Tuning an antibody Fv against RBM12

The starting design is an antibody Fv that finds no reliable resting place when modelled against its target, a segment of human RNA-binding protein 12 (RBM12). Every structure and every effect on binding here comes from computation, not from an experiment.

Target sequence: FCVYLKGLPFEAENKHVIDFFKKLDIVEDSIYIAYGPNGKATGEGFVEFRNEADYKAALCRHKQYMGNRFIQVHPITK

Starting design: VH: QVQLVQSGAEVKKPGASVKVSCKASGYTFTSYYMNWVRQAPRQGLEWMGMINPSEGDTRLNQKFKDRVTMTRDTSTSTVYMELSSLRSEDTAVYYCARSYWGSGSYYFDYWGQGTLVTVSS VL: DIVMTQTPLSLSVTPGQPASISCRSSQSLLYTDGETYFYWYLHKPGQPPQLLIYEVSNRFSGVPDRFSGSGSGTDFTLKISRVEAEDVGVYYCMQSIELPYTFGGGTKVEIK

Computed backbone of the complex, before any changes:
């Protein structure tokens, strides 16, 4: 049960992803924040959820805010 | 049929507080953010913050950080904005405005009629 | 905060003539979803502000086709092909790509 994240702030860290999905049962070790070849974050990431109910709730947080920017939350296809 | 009806004009002294209400009708109240935008005389529009009426959580413009409180009452479909420690530069018309957040956009599609708050000694 | 700079500050236009208003943002308003979070509002005398254009170029419901928006990235333009008396007011650009939402300083349009 994975979601794909877009629009993450450049300074996003695992703690910000955990807070964004607070009250949901996330697999904390699954949190991934993508970095480009220059070492800067690309704004992409993903995270797993332990159950389908929390996965569906996570998709409902699409376009809610992390810091000053809203986050896109998409189902992952692979 | 969407309507946002605000409370009436107020006159306040410096240092007081004001609480403006915005009653929503004609749509599902908890499905849209409610924003507050103000305009001082001879000045532009200034976003003050927004509230998610479903959860009650807010996002505030840091300019107003310790002076503004936004709340809502879901049973009456009403949002409130309270501005404390009023100064003369807080004299303005205060608008509530609904945010559409559907397919890709956050814009203000419906606005209340405005509430004039005058701060004078 | 993203600064939105409008030019001109005011326009005096003969009825039936075109008008053009520019807005520049201090940062790109193009988001990772391919959308541009840029809008135009009109504040007519005695009324609350009203939405004219969303996402750069889309007319909001009920907005006449004499209004058109264009631009990309940081540079945006609102055009009125033939100004009418009902178009009088102050025009504001706005961004919603990040908090706080910010408006341009406004462009007052008057009939000469």
């Amino acid at each position: 049960f994975c979601v794909y994240l877009k629009g993450l702030p450049f300074e996003a860290e695992n703690k910000h992803v955990i807070d964004f999905f607070k009250k949901l049962d996330i697999v904390e070790d699954s949190i991934y924040i993508a970095y480009g070849p220059n070492g800067k974050a690309t704004g992409e990431g993903f995270v797993e959820f332990r159950n389908e109910a929390d996965y569906k709730a996570a998709l409902c947080r699409h376009k809610q805010y992390m810091g000053n920017r809203f986050i896109q939350v998409h189902p992952i296809t692979k | 049929q969407v309507q946002l009806v605000q409370s009436g004009a107020e006159v306040k002294k410096p240092g007081a507080s004001v609480k403006v209400s915005c009653k929503a009708s004609g749509y599902t109240f908890t499905s849209y953010y409610m924003n507050w935008v103000r305009q001082a005389p001879r000045q532009g529009l200034e976003w003050m913050g927004m509230i998610n009426p479903s959860e009650g959580d807010t996002r505030l413009n840091q300019k107003f950080k310790d002076r503004v409180t936004m709340t809502r009452d879901t049973s009456t479909s009403t949002v409130y904005m309270e501005l404390s420690s009023l100064r003369s530069e807080d004299t303005a018309v205060y608008y509530c405005a609904r945010s559409y957040w559907g397919s890709g956009s956050y814009y203000f599609d419906y606005w209340g009629q405005g509430t004039l708050v005058t701060v004078s000694s | 905060d993203i600064v939105m700079t409008q030019t001109p500050l005011s326009l005096s236009v003969t009825p039936g003539q075109p008008a053009s208003i520019s807005c520049r943002s201090s940062q790109s308003l193009l988001y990772t979803d391919g959308e541009t979070y840029f809008y135009w509002y009109l504040h007519k005398p005695g009324q609350p502000p009203q939405l004219l254009i969303y996402e750069v170029s889309n007319r909001f419901s009920g907005v006449p086709d004499r209004f058109s928006g264009s631009g990309s990235g940081t540079d945006f333009t609102l055009k009125i092909s033939r100004v009418e008396a009902e178009d009088v007011g102050v025009y504001y650009c706005m961004q919603s790509i990040e908090l706080p939402y910010t408006f341009g300083g406004g462009t007052k349009v008057e009939i000469k």

HC and LC mark the binder's heavy and light chains, each numbered sequentially rather than by an antibody scheme.

Round 1 tries LC Y31V + T32Q + Y37V + E98T, in CDR-L1 and CDR-L3, where no contacts can yet be assigned. Can this variant out-bind the starting design? No, it is predicted to do equally poorly. Its placement is also uncertain, so the start remains the working design.

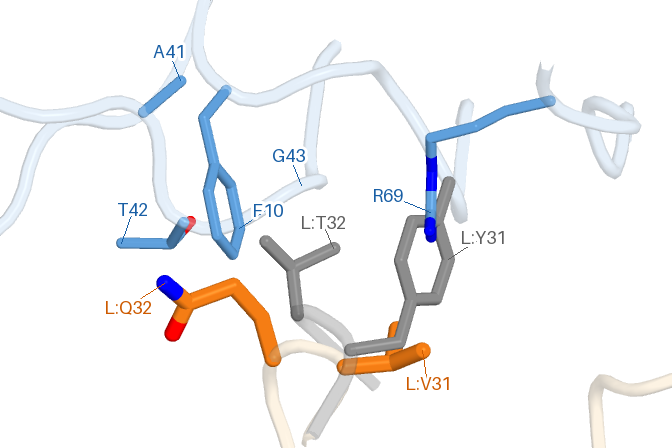
LC Y31V + T32Q near target Phe10, Thr42 and Arg69, with the old binder overlaid on the new pose, old side chains gray, new ones orange and target residues blue. The close-ups each come from a single predicted structure, whose polar contacts are dashed; the description keeps to bonds found in a majority of the models.

Round 2 makes HC Y33H + R59F and LC D33Q + Y37V, again with no known contacts. Tighter or looser binding? Neither, really: the prediction is just as poor. There is still no dependable pose to interpret, and the changes are dropped.

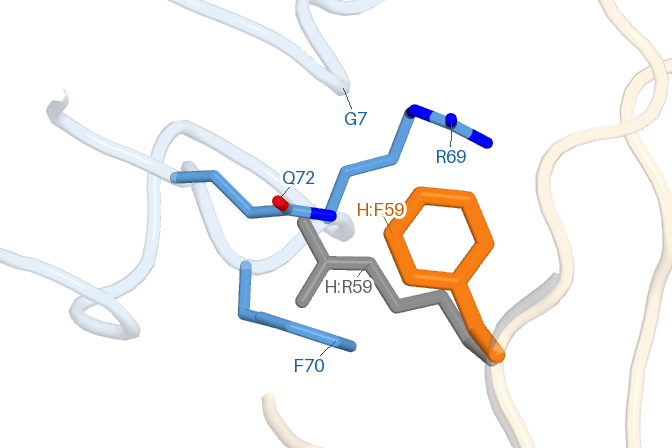
HC R59F near target Gly7, Arg69, Phe70 and Gln72, with the old binder overlaid on the new pose.

Round 3 gives the still unplaced binder HC S54D + D57E + G102D + S103T and LC Q27E. Does this make it stickier? Yes, it is predicted to be stickier, and it becomes the working design. A pose emerges in which HC Glu57 grazes target Lys22, HC Asp102 and Thr103 graze target Lys63, and LC Glu27 just reaches target Arg69. HC Asp54 has no steady partner. Added negative charge probably suits this basic surface, though no single change can be credited.

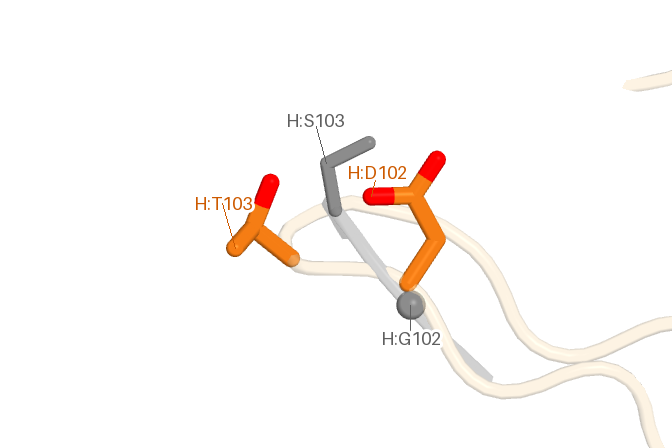
HC G102D + S103T, with no target residue close enough to draw.

Round 4 tries LC Y31I + L99Q. LC Tyr31 rests against target Gly7, Phe70 and Gln72 and hydrogen-bonds to the Phe70 backbone. LC Leu99 lies against target Tyr65 and Asn68, bonding backbone to backbone with the latter. Good idea or bad? Bad idea; predicted binding drops, and the pair is discarded. The pose becomes uncertain, plausibly because a broad ring and a nonpolar side chain are lost together.

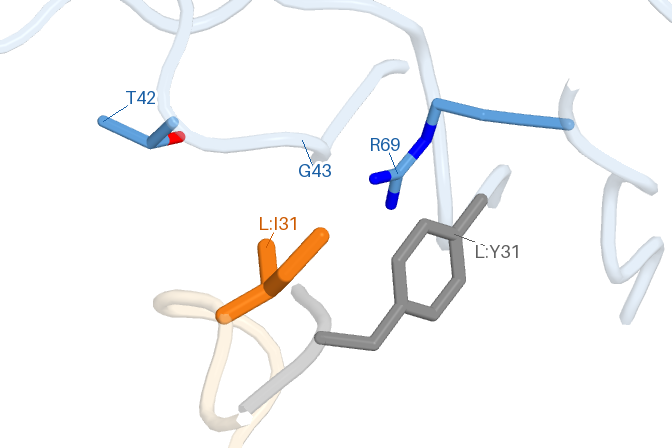
LC Y31I near target Thr42, Gly43 and Arg69, with the old binder overlaid on the new pose.

Round 5 makes HC Y33W + N52Q + D54S. HC Tyr33 brushes target Gln64 and Tyr65, HC Asn52 brushes Gln64, and HC Asp54 has no partner. Can this variant out-bind the working design? No, it ties in the prediction and is set aside. None of the new residues holds the target. HC Glu55 gains a salt bridge to target Lys23 while HC Arg59 stops packing against target Tyr65, perhaps an even trade.

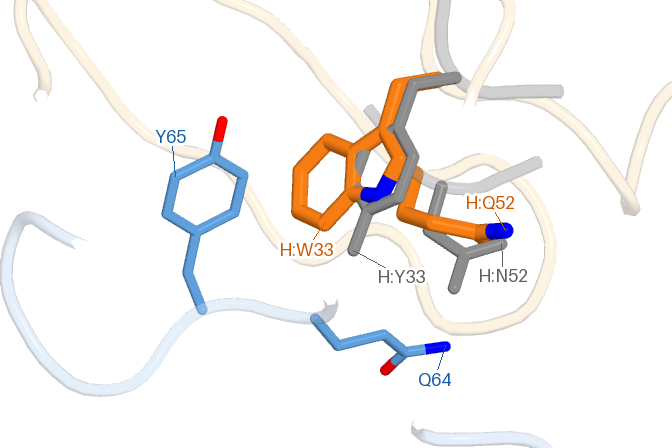
HC Y33W + N52Q with target Gln64 and Tyr65.

Round 6 tries HC W101T and LC Y31F. HC Trp101 skims target His62 and Lys63, while LC Tyr31 covers target Gly7, Phe70 and Gln72. Tighter or looser? Neither, really, as modelled, so the working design stands. LC Phe31 keeps the packing without the hydrogen bond, suggesting that the ring matters more than the hydroxyl. The HC Thr101 backbone and HC Tyr33 bond to target Gln64, but HC Tyr106 loses its packing against target Lys63.

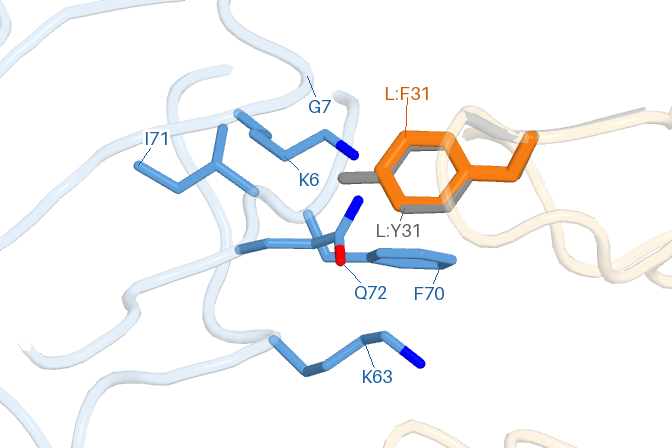
LC Y31F among target Lys6, Gly7, Phe70 and Gln72.

Round 7 makes HC N52Q + D54S + Y100T. Of the old residues, only HC Asn52 reaches the target, lightly, at Gln64. Is the binder stickier? Yes, it is predicted to be, and all three changes carry forward. HC Gln52 still only brushes target Gln64 and the others have no steady partner, so the contacts do not explain the gain.

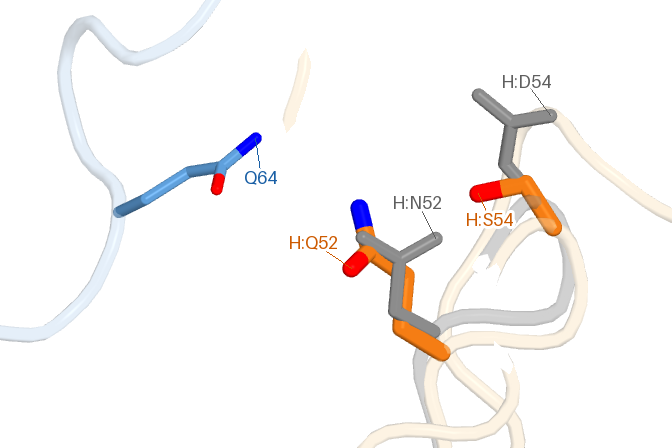
HC N52Q + D54S with target Gln64.

Round 8 tries HC E57D + W101S and LC Y37W + E98Y. HC Glu57 grazes target Lys22, and HC Trp101 skims target Cys60, Lys63 and Gln64. LC Tyr37 hydrogen-bonds to target Lys63 and leans on Phe70, while LC Glu98 lies against target Asn68 and Arg69, forming a salt bridge with the arginine. Good idea or bad? Bad idea; predicted binding drops sharply, and the set is rejected. No trustworthy pose remains. Removing the charge pair and enlarging LC position 37 are plausible causes, but neither is isolated.

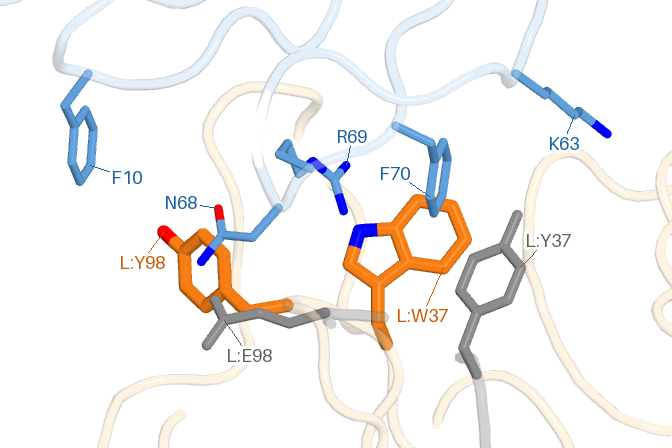
LC Y37W + E98Y with target Lys63, Asn68, Arg69 and Phe70.

Round 9 makes HC T100K + S105E in CDR-H3 and LC E55L + V56G + F60A in CDR-L2, all at positions without steady target contact. Can this variant out-bind the working design? Yes, by a large predicted margin, and it takes over. The new residues make no steady contact either, but HC Trp101 now packs against target Gln64, while LC Ile97 stops packing against target Arg69. The benefit may be indirect, through loop shape.

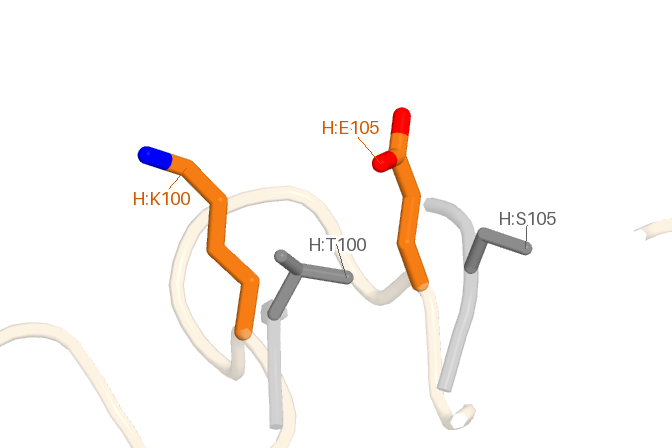
HC T100K + S105E, with no target residue close enough to draw.

Round 10 tries HC W101T and LC E98D. HC Trp101 holds target Gln64 by packing and a backbone hydrogen bond, and LC Glu98 holds target Arg69 by packing and a salt bridge. Tighter or looser? Neither, by computation, so the pair is dropped. Both smaller residues lose the packing but keep the polar link, which may be what counts. Elsewhere, LC Asp33 and Ile97 gain packing against target Lys63 and Arg69 respectively, while HC Arg59 loses its packing against target Tyr65 and LC Glu27 its bridge to target Arg69.

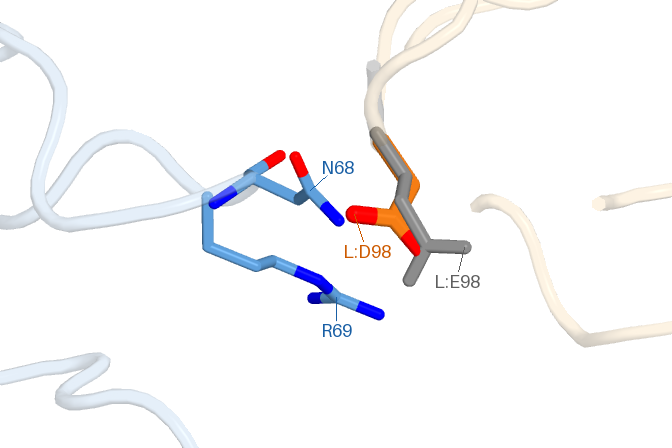
LC E98D with target Asn68 and Arg69.

Round 11 makes HC E57D + K100R. HC Glu57 just reaches target Lys22, and HC Lys100 has no partner. Does this make the binder stickier? Yes, slightly, in the prediction, and both changes are kept. Charges are preserved and neither new residue steadily meets the target, leaving the small gain unexplained.

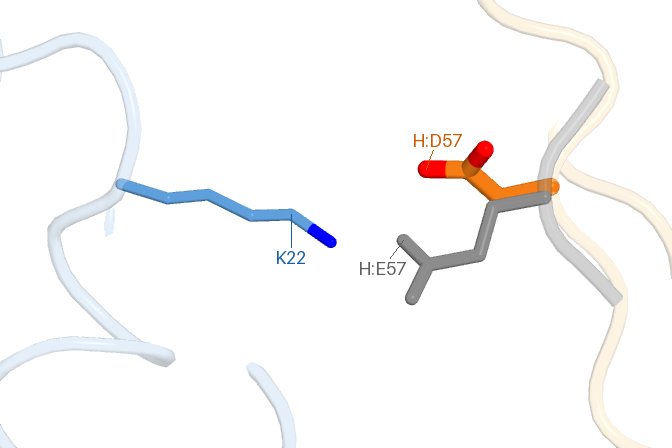
HC E57D with target Lys22.

Round 12 tries HC D57E + S99A + R100G, replacing residues with no lasting contacts. Good idea or bad? Neither, really; predicted binding holds steady, and the working design stays. HC Glu57 grazes target Lys22 and the HC Gly104 backbone bonds to target Lys63. That may offset the loss of HC Trp101's packing against target Gln64 and LC Glu27's bridge to target Arg69.

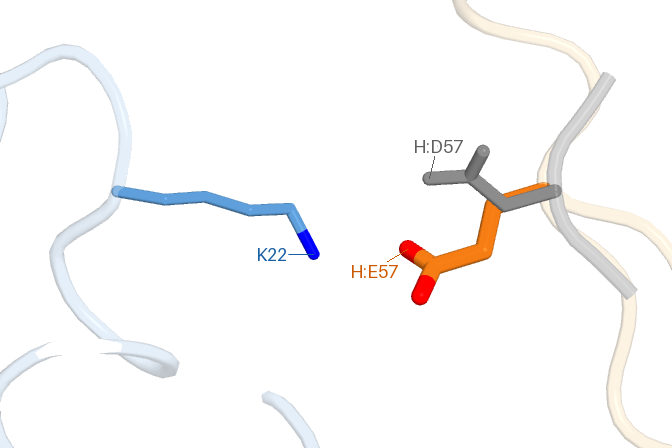
HC D57E with target Lys22.

Round 13 combines HC D57E + R100G, at positions off the interface, with LC L99F, where leucine lies against target Tyr65 and Asn68. Can this variant out-bind the working design? No, it is predicted to fall short and is discarded. The new HC residues have no steady partners, and LC Phe99 keeps leucine's contacts. HC Tyr33, HC Trp101 and LC Tyr37 gain contacts with target Tyr65, Gln64 and Lys63 respectively, while LC Glu27 loses its bridge. These shifts hardly explain the drop. Phenylalanine may fit less comfortably, but round 12 also included HC S99A, so comparing them does not isolate it.

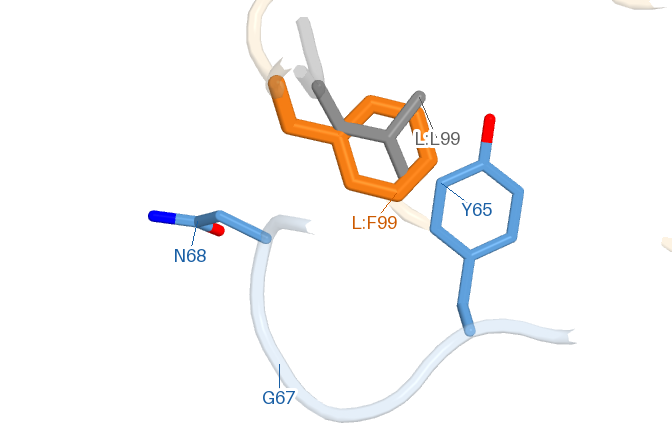
LC L99F with target Tyr65, Gly67 and Asn68.

Round 14 makes only HC E105D, shortening a CDR-H3 glutamate that has no steady partner. Tighter or looser? Neither, as modelled, and glutamate stays. HC Asp105 keeps the charge and merely brushes target Lys63, probably too lightly to matter.

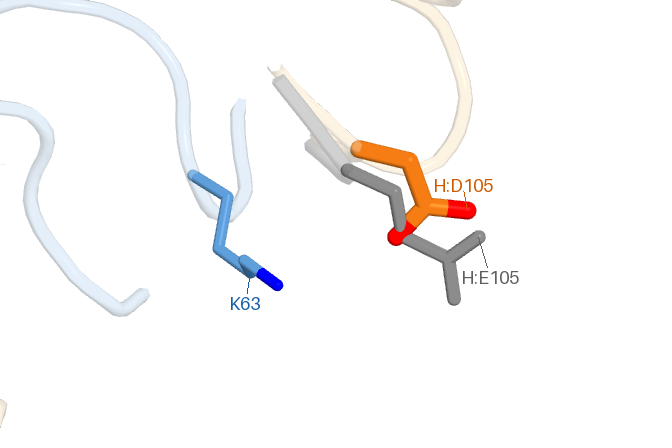
HC E105D with target Lys63.

Round 15 tries HC E55W + R59L in CDR-H2. HC Glu55 grazes target Lys23, while HC Arg59 packs against target Tyr65 and bonds to the backbones of target Tyr65 and Gly67. Is the binder stickier? No, it is predicted to be about equally sticky, and the pair is dropped. HC Trp55 finds no partner, and LC Glu27 loses its bridge. HC Leu59 keeps the packing, suggesting that arginine's hydrogen bonds are dispensable.

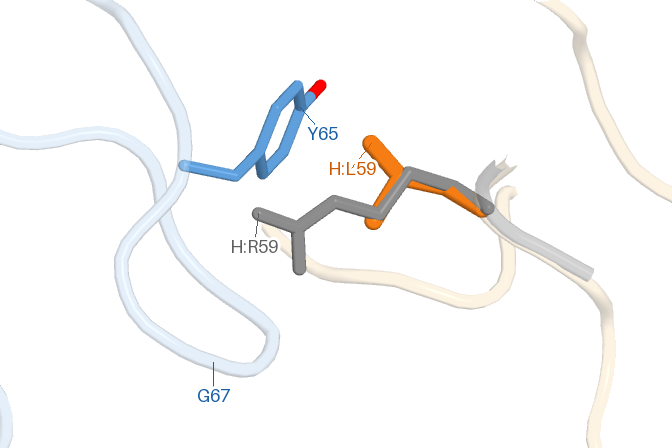
HC R59L with target Tyr65 and Gly67.

Round 16 makes HC N61A in the framework and LC G34D in CDR-L1, neither site in steady contact. Good idea or bad? Good idea; predicted affinity rises slightly, and both are kept. Neither new residue engages the target directly, though the added acid might weakly attract its basic surface.

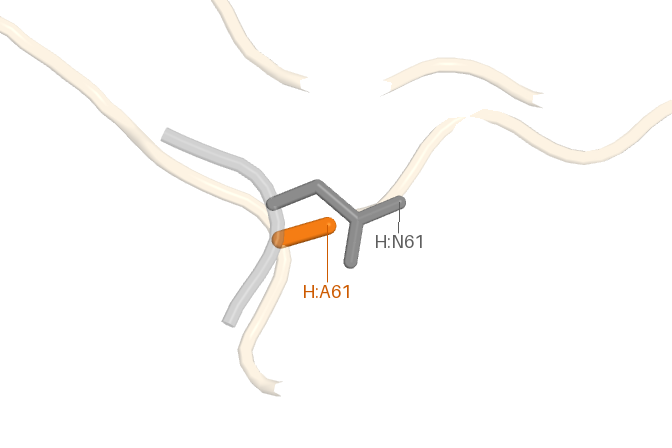
HC N61A, with no target residue close enough to draw.

This last variant is the best overall, with a confidently modelled interface and far better predicted binding than the start. It carries HC N52Q + N61A + Y100R + G102D + S103T + S105E and LC Q27E + G34D + E55L + V56G + F60A.

Final design: VH: QVQLVQSGAEVKKPGASVKVSCKASGYTFTSYYMNWVRQAPRQGLEWMGMIQPSEGDTRLAQKFKDRVTMTRDTSTSTVYMELSSLRSEDTAVYYCARSRWDTGEYYFDYWGQGTLVTVSS VL: DIVMTQTPLSLSVTPGQPASISCRSSESLLYTDDETYFYWYLHKPGQPPQLLIYLGSNRASGVPDRFSGSGSGTDFTLKISRVEAEDVGVYYCMQSIELPYTFGGGTKVEIK

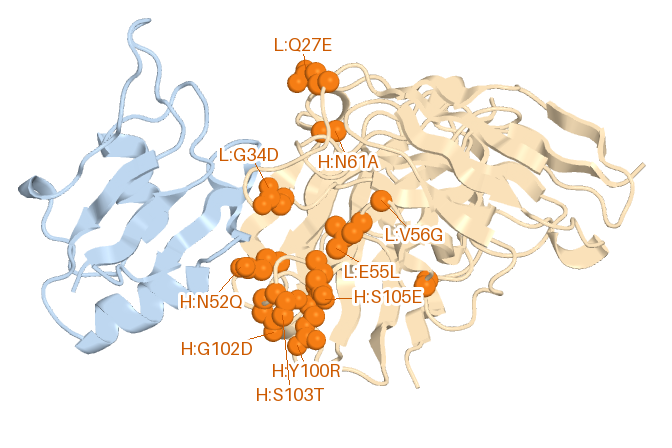
The whole final complex, with the target pale blue, the binder pale orange and side chains that differ from the start as orange spheres.

The predictions favor aromatic and aliphatic packing around target Tyr65 and Phe70. HC Met50, Arg59 and Tyr106 and LC Leu99 surround the tyrosine, with LC Tyr101 adding a hydrogen bond, while HC Tyr106 and LC Tyr31 and Tyr37 meet the phenylalanine. Polar links frame this core: LC Asp33 and Tyr37 to target Lys63, LC Glu98 to target Arg69, LC Thr32 to target Lys6 and Gln72, and the HC Trp101 backbone to target Gln64. All these residues are present from the start, so the gains seem to come from tuning their surroundings.

The modelled preference is for a ring at LC 31, tyrosine at LC 37, either acid at LC 98 and leucine at LC 99, while HC 59 tolerates leucine and HC 101 threonine. Although tested only in combinations, the changes to avoid are removing the LC 31 ring or LC 98 charge, enlarging LC 37, and making LC 99 polar or bulkier.